The starting design was an 81-residue minibinder against the bacterial large ribosomal subunit protein bL21.

Target sequence: MYAIVRTGGKQYKVQKGDVIRVEKMDGKEGDKVTLDDVLLFSDGKTSKIGEKASAKITAEVIEQGRDKKVVIFKKRRRQNSRRKGGHRQHKTVLRITDVKAA

Starting binder sequence: GPPTSEELAQMISEEAIKLLLGKDDMLNRIEDPDRKARVKRMIKDFLDRLNYYFDNPEIVTEAALAEIKRMRADIVALARQ

Two binder helices lay against a site made mostly of target strands. On helix 1, Ile17, Leu20 and Leu21 together covered target Tyr2, Ile4, Gln11, Lys13 and Leu40. Binder Ser13 and Asp24 hydrogen-bonded to target Ser47 and Gln11, respectively, and binder Lys23 lay near target Arg6. On helix 2, Leu47, Leu50, Asn51 and Phe54 gathered around target Ile49, while Asp55 formed salt bridges with target Lys48 and Lys52.

All structures and outcomes here were computed rather than measured, and real binding may differ.

## Leu50 to Arg

Changing binder Leu50 to Arg sharply reduced predicted target engagement relative to the start. The leucine had rested against target Ile49, and the mutant could not be placed reliably. A charged side chain probably suited this nonpolar neighbor poorly.

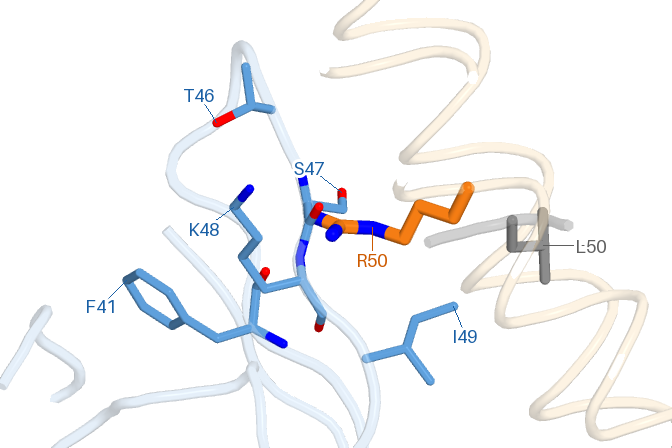
Leu50 to Arg overlaid on the earlier pose, with the old side chain gray, the new one orange, and target residues including Phe41 and Ile49 blue. These views use one predicted model apiece and draw its polar contacts as dashes; the discussion ignores those that don't recur across predictions.

## Ile17 to Trp

For Ile17 to Trp, on helix 1, the computed verdict was neutral, and the starting design was kept. Tryptophan touched target Tyr2, Ile4 and Lys13, as isoleucine had. The larger ring apparently fitted but gave no advantage, even with a new hydrogen bond from binder Ser13 to target Tyr2.

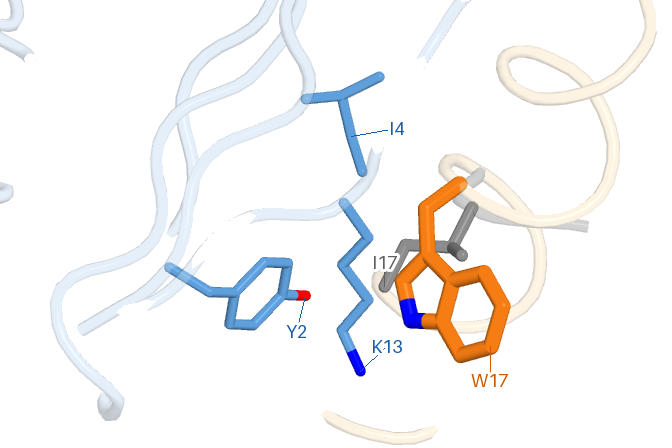
Ile17 to Trp beside target Tyr2, Ile4 and Lys13.

## Asn51 to Leu

Modeling suggested that changing Asn51 to Leu cost the binder affinity. Asparagine had hydrogen-bonded to the backbone of target Ile49 and touched target Lys52. Leucine's side chain cannot form that bond, which may explain why the mutant's pose was uncertain.

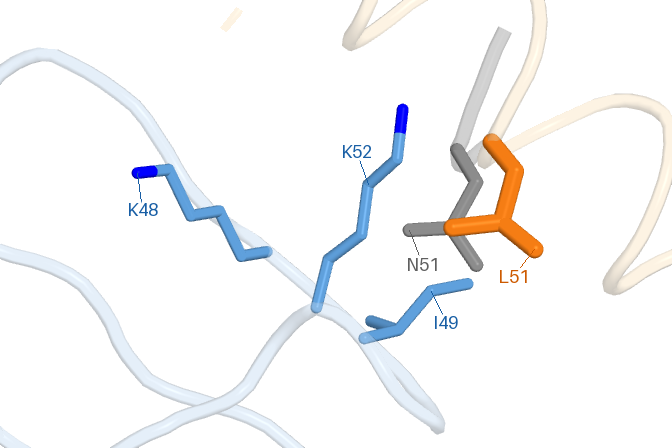
Asn51 to Leu near target Lys48, Ile49 and Lys52.

## Leu50 to Ala

With Leu50 changed to Ala, predicted engagement fell below that of the start, and no dependable pose emerged. Alanine is comfortable in a helix but was probably too short to cover target Ile49. Together with the arginine mutant, this suggested a need for nonpolar bulk.

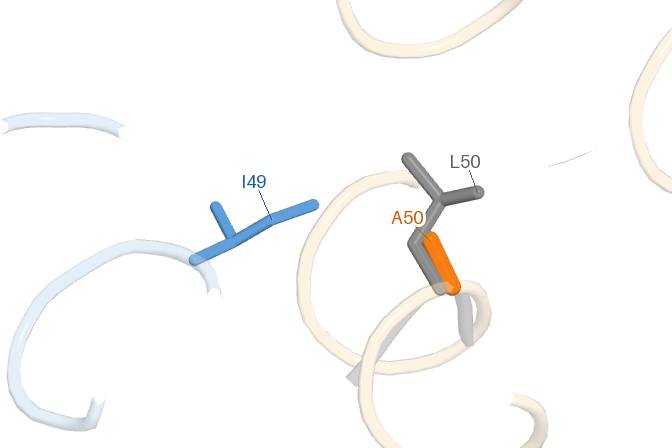
Leu50 to Ala next to target Ile49.

## Leu21 to Trp

Leu21 to Trp came out as a predicted loss. The helix 1 leucine had leaned on target Gln11. The bulkier ring may have crowded that spot, although the mutant's placement was too uncertain to tell.

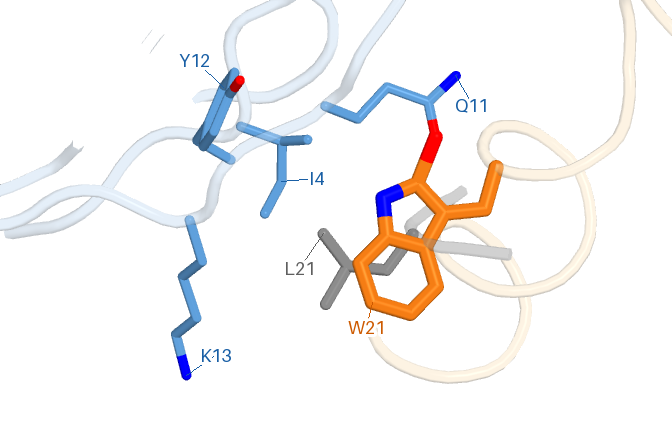
Leu21 to Trp with target Ile4, Gln11, Tyr12 and Lys13.

## Ala16 to Phe

When Ala16 was changed to Phe, the binder lost modeled affinity, leaving the start as the best design so far. This helix 1 alanine had only grazed target Leu40 and Ile49, and the mutant had no trustworthy pose. Light contact apparently did not mean there was room for a ring.

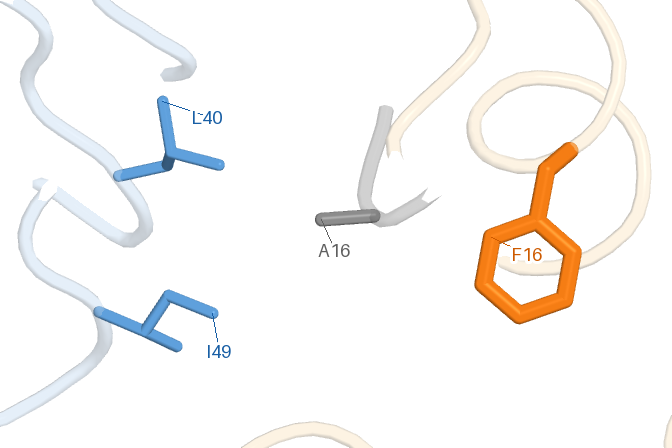
Ala16 to Phe overlaid on the earlier pose, near target Leu40 and Ile49.

## Ile17 to Glu

Changing Ile17 to Glu greatly improved predicted engagement, and this mutant became the best design so far. Glutamate preserved the packing against target Tyr2, Ile4 and Lys13 while adding a hydrogen bond to Tyr2 and a salt bridge to Lys13. Its carbon stem seemed to stand in for isoleucine, while its carboxylate paired with the nearby polar groups. Elsewhere, binder Leu20 reached target Leu39, binder Leu21 reached target Ile4, and the backbone of binder Phe54 hydrogen-bonded to target Thr46.

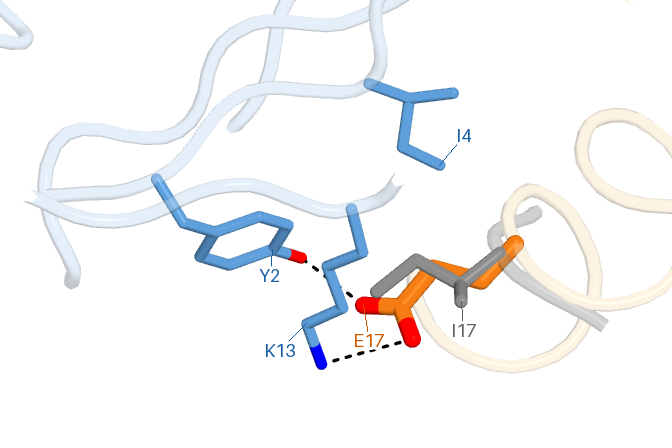
Ile17 to Glu among target Tyr2, Ile4 and Lys13.

## Glu17 to Gly

The computed verdict on Glu17 to Gly was a large loss, so glutamate stayed. The hydrogen bond and salt bridge vanished, leaving only a faint touch on target Ile4, and helix 2 lost contacts too. Glycine's flexibility may also have loosened helix 1.

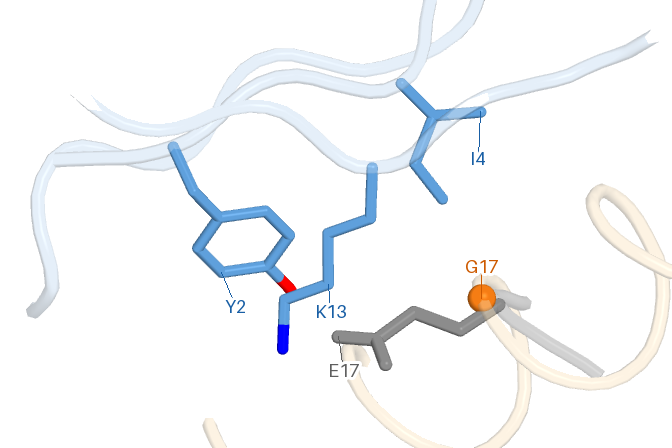
Glu17 to Gly opposite target Tyr2, Ile4 and Lys13.

## Met42 to Leu

Modeling suggested that the binder retained about the same affinity with Met42 changed to Leu. Neither residue made lasting contact with the target from this helix 2 position, which fitted the neutral result. The change was not carried forward.

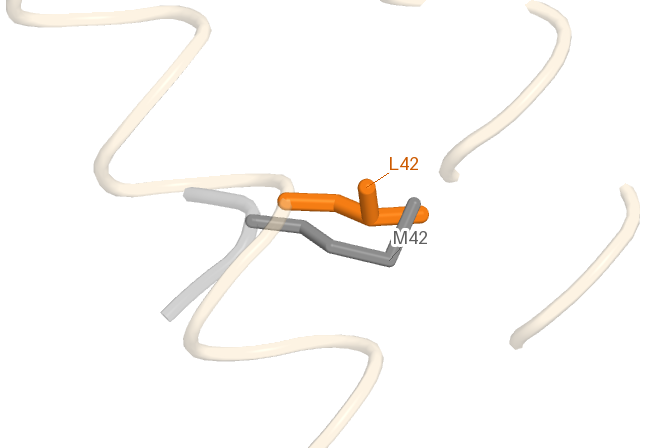
Met42 to Leu, with no target residue close enough to be shown.

## Leu47 to Tyr

Changing binder Leu47 to Tyr improved predicted engagement, and it joined Glu17 in the best design so far. Tyrosine kept the contact with target Ile49 and extended to Gly50 in the adjoining loop. Glycine leaves its backbone exposed, which may have offered a surface for the flat ring. Binder Leu20 also reached target Ile49, while binder Asn51 stopped packing there and binder Ser13 lost its hydrogen bond to target Ser47.

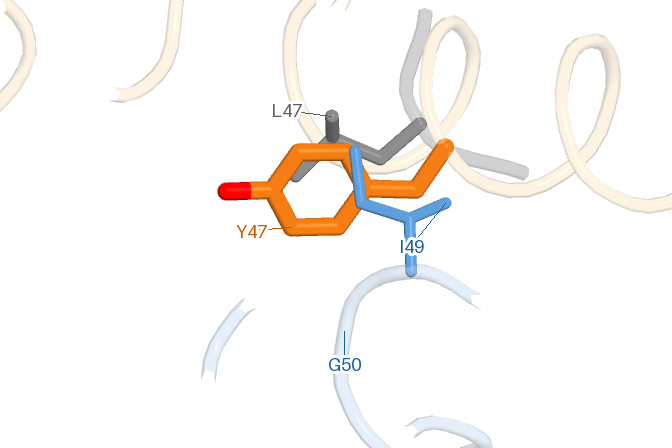
Leu47 to Tyr alongside target Ile49 and Gly50.

## Phe54 to Leu

Phe54 to Leu registered as a large predicted loss. Phenylalanine had covered target Ser47 and Ile49, with its backbone hydrogen-bonded to target Thr46. Leucine kept only the Ser47 contact, and binder Tyr47 came off target Gly50. The shorter, branched side chain may have seated helix 2 less well.

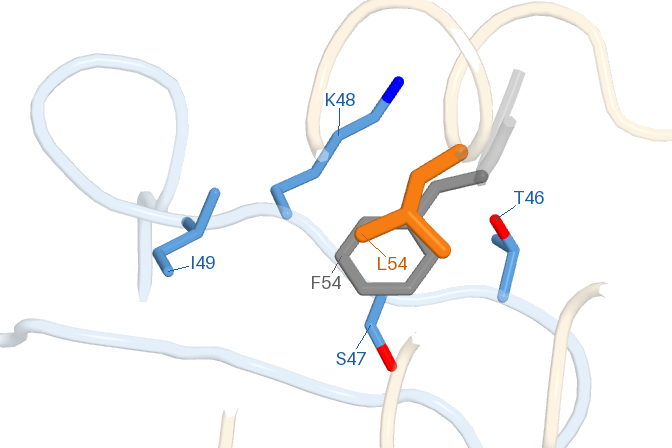
Phe54 to Leu by target Thr46, Ser47, Lys48 and Ile49.

## Ser13 to Trp

With Ser13 changed to Trp, the binder was predicted to lose affinity. Serine had only brushed the target, whereas tryptophan hydrogen-bonded to target Tyr2 and lay against Tyr2, Lys13 and Leu40. However, binder Glu17, one helical turn away, lost its bond to Tyr2 and its packing against Tyr2 and Lys13. The ring seemed to displace more useful contacts than it made.

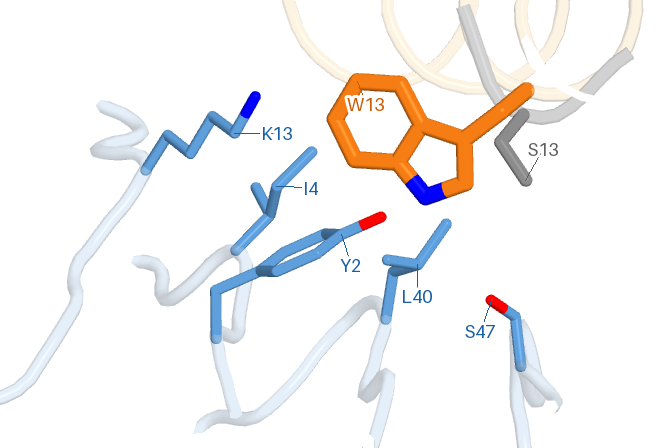
Ser13 to Trp with target Tyr2, Ile4, Lys13, Leu40 and Ser47.

## Phe54 to Tyr

Changing Phe54 to Tyr left predicted engagement far below that of the best design so far. Tyrosine touched target Thr46, Ser47 and Lys48 but gave up the Ile49 contact and the backbone hydrogen bond. Binder Asp55 also lost its salt bridge to target Lys48. Accommodating the extra hydroxyl may have shifted the ring.

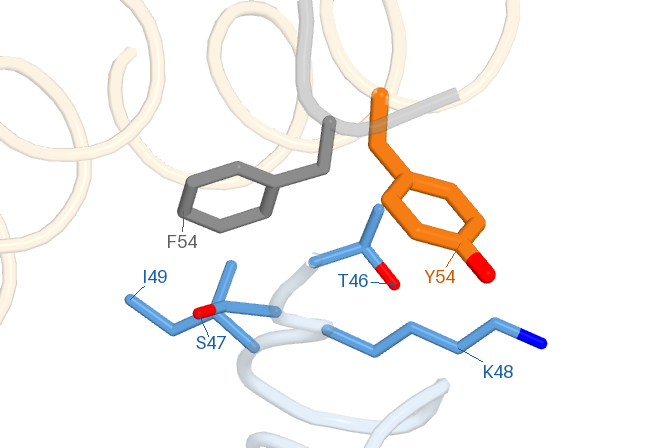
Phe54 to Tyr along target Thr46 through Ile49.

## Tyr47 to Arg

For binder Tyr47 to Arg, the computed verdict was a loss. Arginine still met target Ile49 but, like the original leucine, missed Gly50, supporting the idea that the ring's wider coverage mattered. New hydrogen bonds from binder Ser13 to target Tyr2 and Ser47 did not make up the difference.

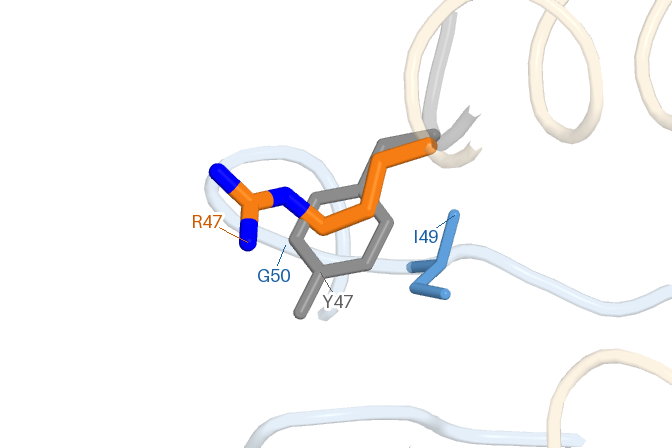
Tyr47 to Arg near target Ile49 and Gly50.

## Phe54 to Met

Modeling suggested that affinity held roughly steady when Phe54 became Met, and phenylalanine was kept. Methionine rested against target Thr46 instead of Ser47 and Ile49, and the backbone hydrogen bond was gone. The contacts did not explain why it fared so much better than leucine.

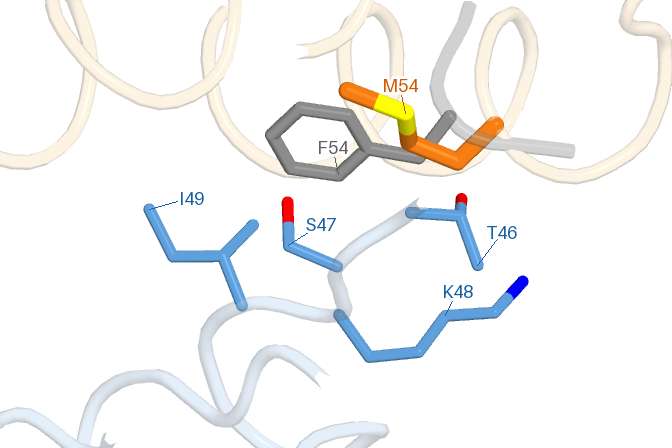
Phe54 to Met beside target Thr46, Ser47, Lys48 and Ile49.

## Phe54 to Ser

Changing Phe54 to Ser reduced predicted engagement. Serine traded phenylalanine's contacts for a hydrogen bond to the backbone of target Ser47 and packing against target Lys48. That bond may have softened the loss compared with leucine or tyrosine.

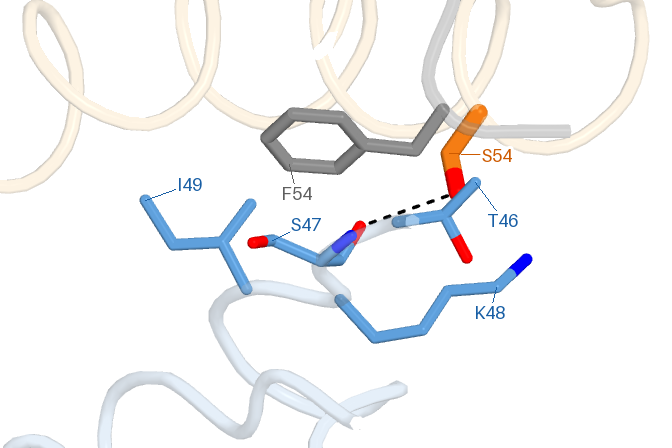
Phe54 to Ser facing target Thr46 through Ile49.

## Lys23 to Leu

Lys23 to Leu came out as a predicted gain and was carried forward with Glu17 and Tyr47. The helix 1 lysine had held a positive charge near target Arg6, so a neutral residue probably relieved repulsion. The backbone of Leu23 hydrogen-bonded to target Gln11, binder Asp24 reached target Gly9, and binder Asp25 formed a salt bridge with target Lys10. The backbone bond from binder Phe54 to target Thr46 was lost.

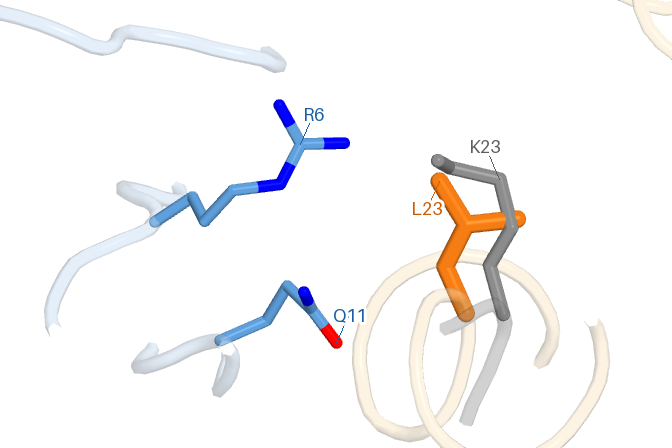
Lys23 to Leu near target Arg6 and Gln11.

## Leu23 to Phe

When Leu23 was changed to Phe, the binder lost modeled affinity, and leucine stayed. The backbone bond to target Gln11 survived, but binder Asp24 no longer packed against target Arg6 and Gln11, and binder Asp25 lost its salt bridge to target Lys10. The larger ring may have disturbed its acidic neighbors.

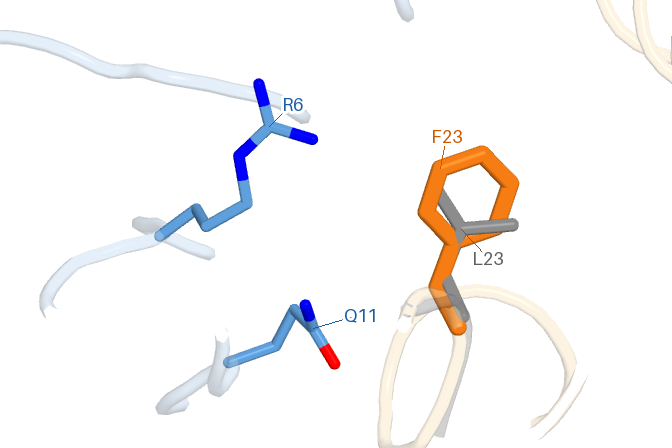
Leu23 to Phe with target Arg6 and Gln11.

## The best design overall

The best design combined Ile17 to Glu, Lys23 to Leu and Leu47 to Tyr. It was predicted to bind far better than the start, and its interface was modeled with confidence.

Final binder sequence: GPPTSEELAQMISEEAEKLLLGLDDMLNRIEDPDRKARVKRMIKDFYDRLNYYFDNPEIVTEAALAEIKRMRADIVALARQ

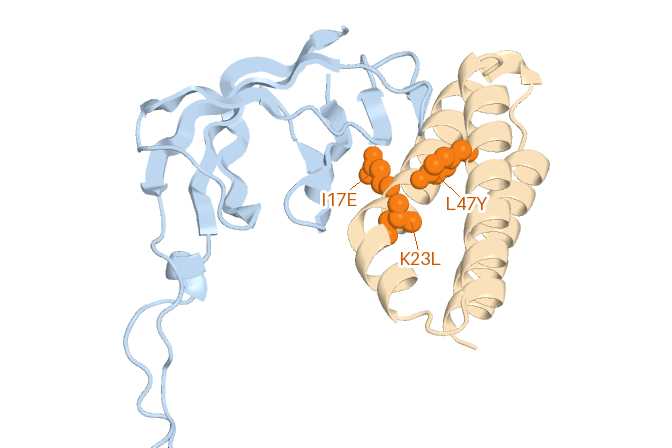
The whole final complex, with the target pale blue, the binder pale orange, and the changed side chains Glu17, Leu23 and Tyr47 as orange spheres.

## What this target wants from a binder

On helix 1, the predictions favored acidic side chains facing the target's basic ones: Glu17 with target Lys13 and neighboring Tyr2, Asp24 with target Arg6, and Asp25 with target Lys10. Of these, only position 17 was varied. Binder Leu20 and Leu21 supplied nonpolar packing around target Ile4, and position 23 did best with leucine, neutral and moderate in size.

On helix 2, they favored enclosing target Ile49, with tyrosine at binder position 47, leucine at 50, and asparagine at 51 bonding to the target backbone. Binder Asp55 paired with target Lys48 alongside. Position 54 accepted phenylalanine or methionine but disfavored leucine, tyrosine and serine, so chemical resemblance was a poor guide there.

The predictions argued against positive charge at binder positions 23, 47 and 50, against cutting back the side chains at 17 and 50, and against large rings at 13, 16, 21 and 23. They favored judging each new contact by what it cost the neighboring residues.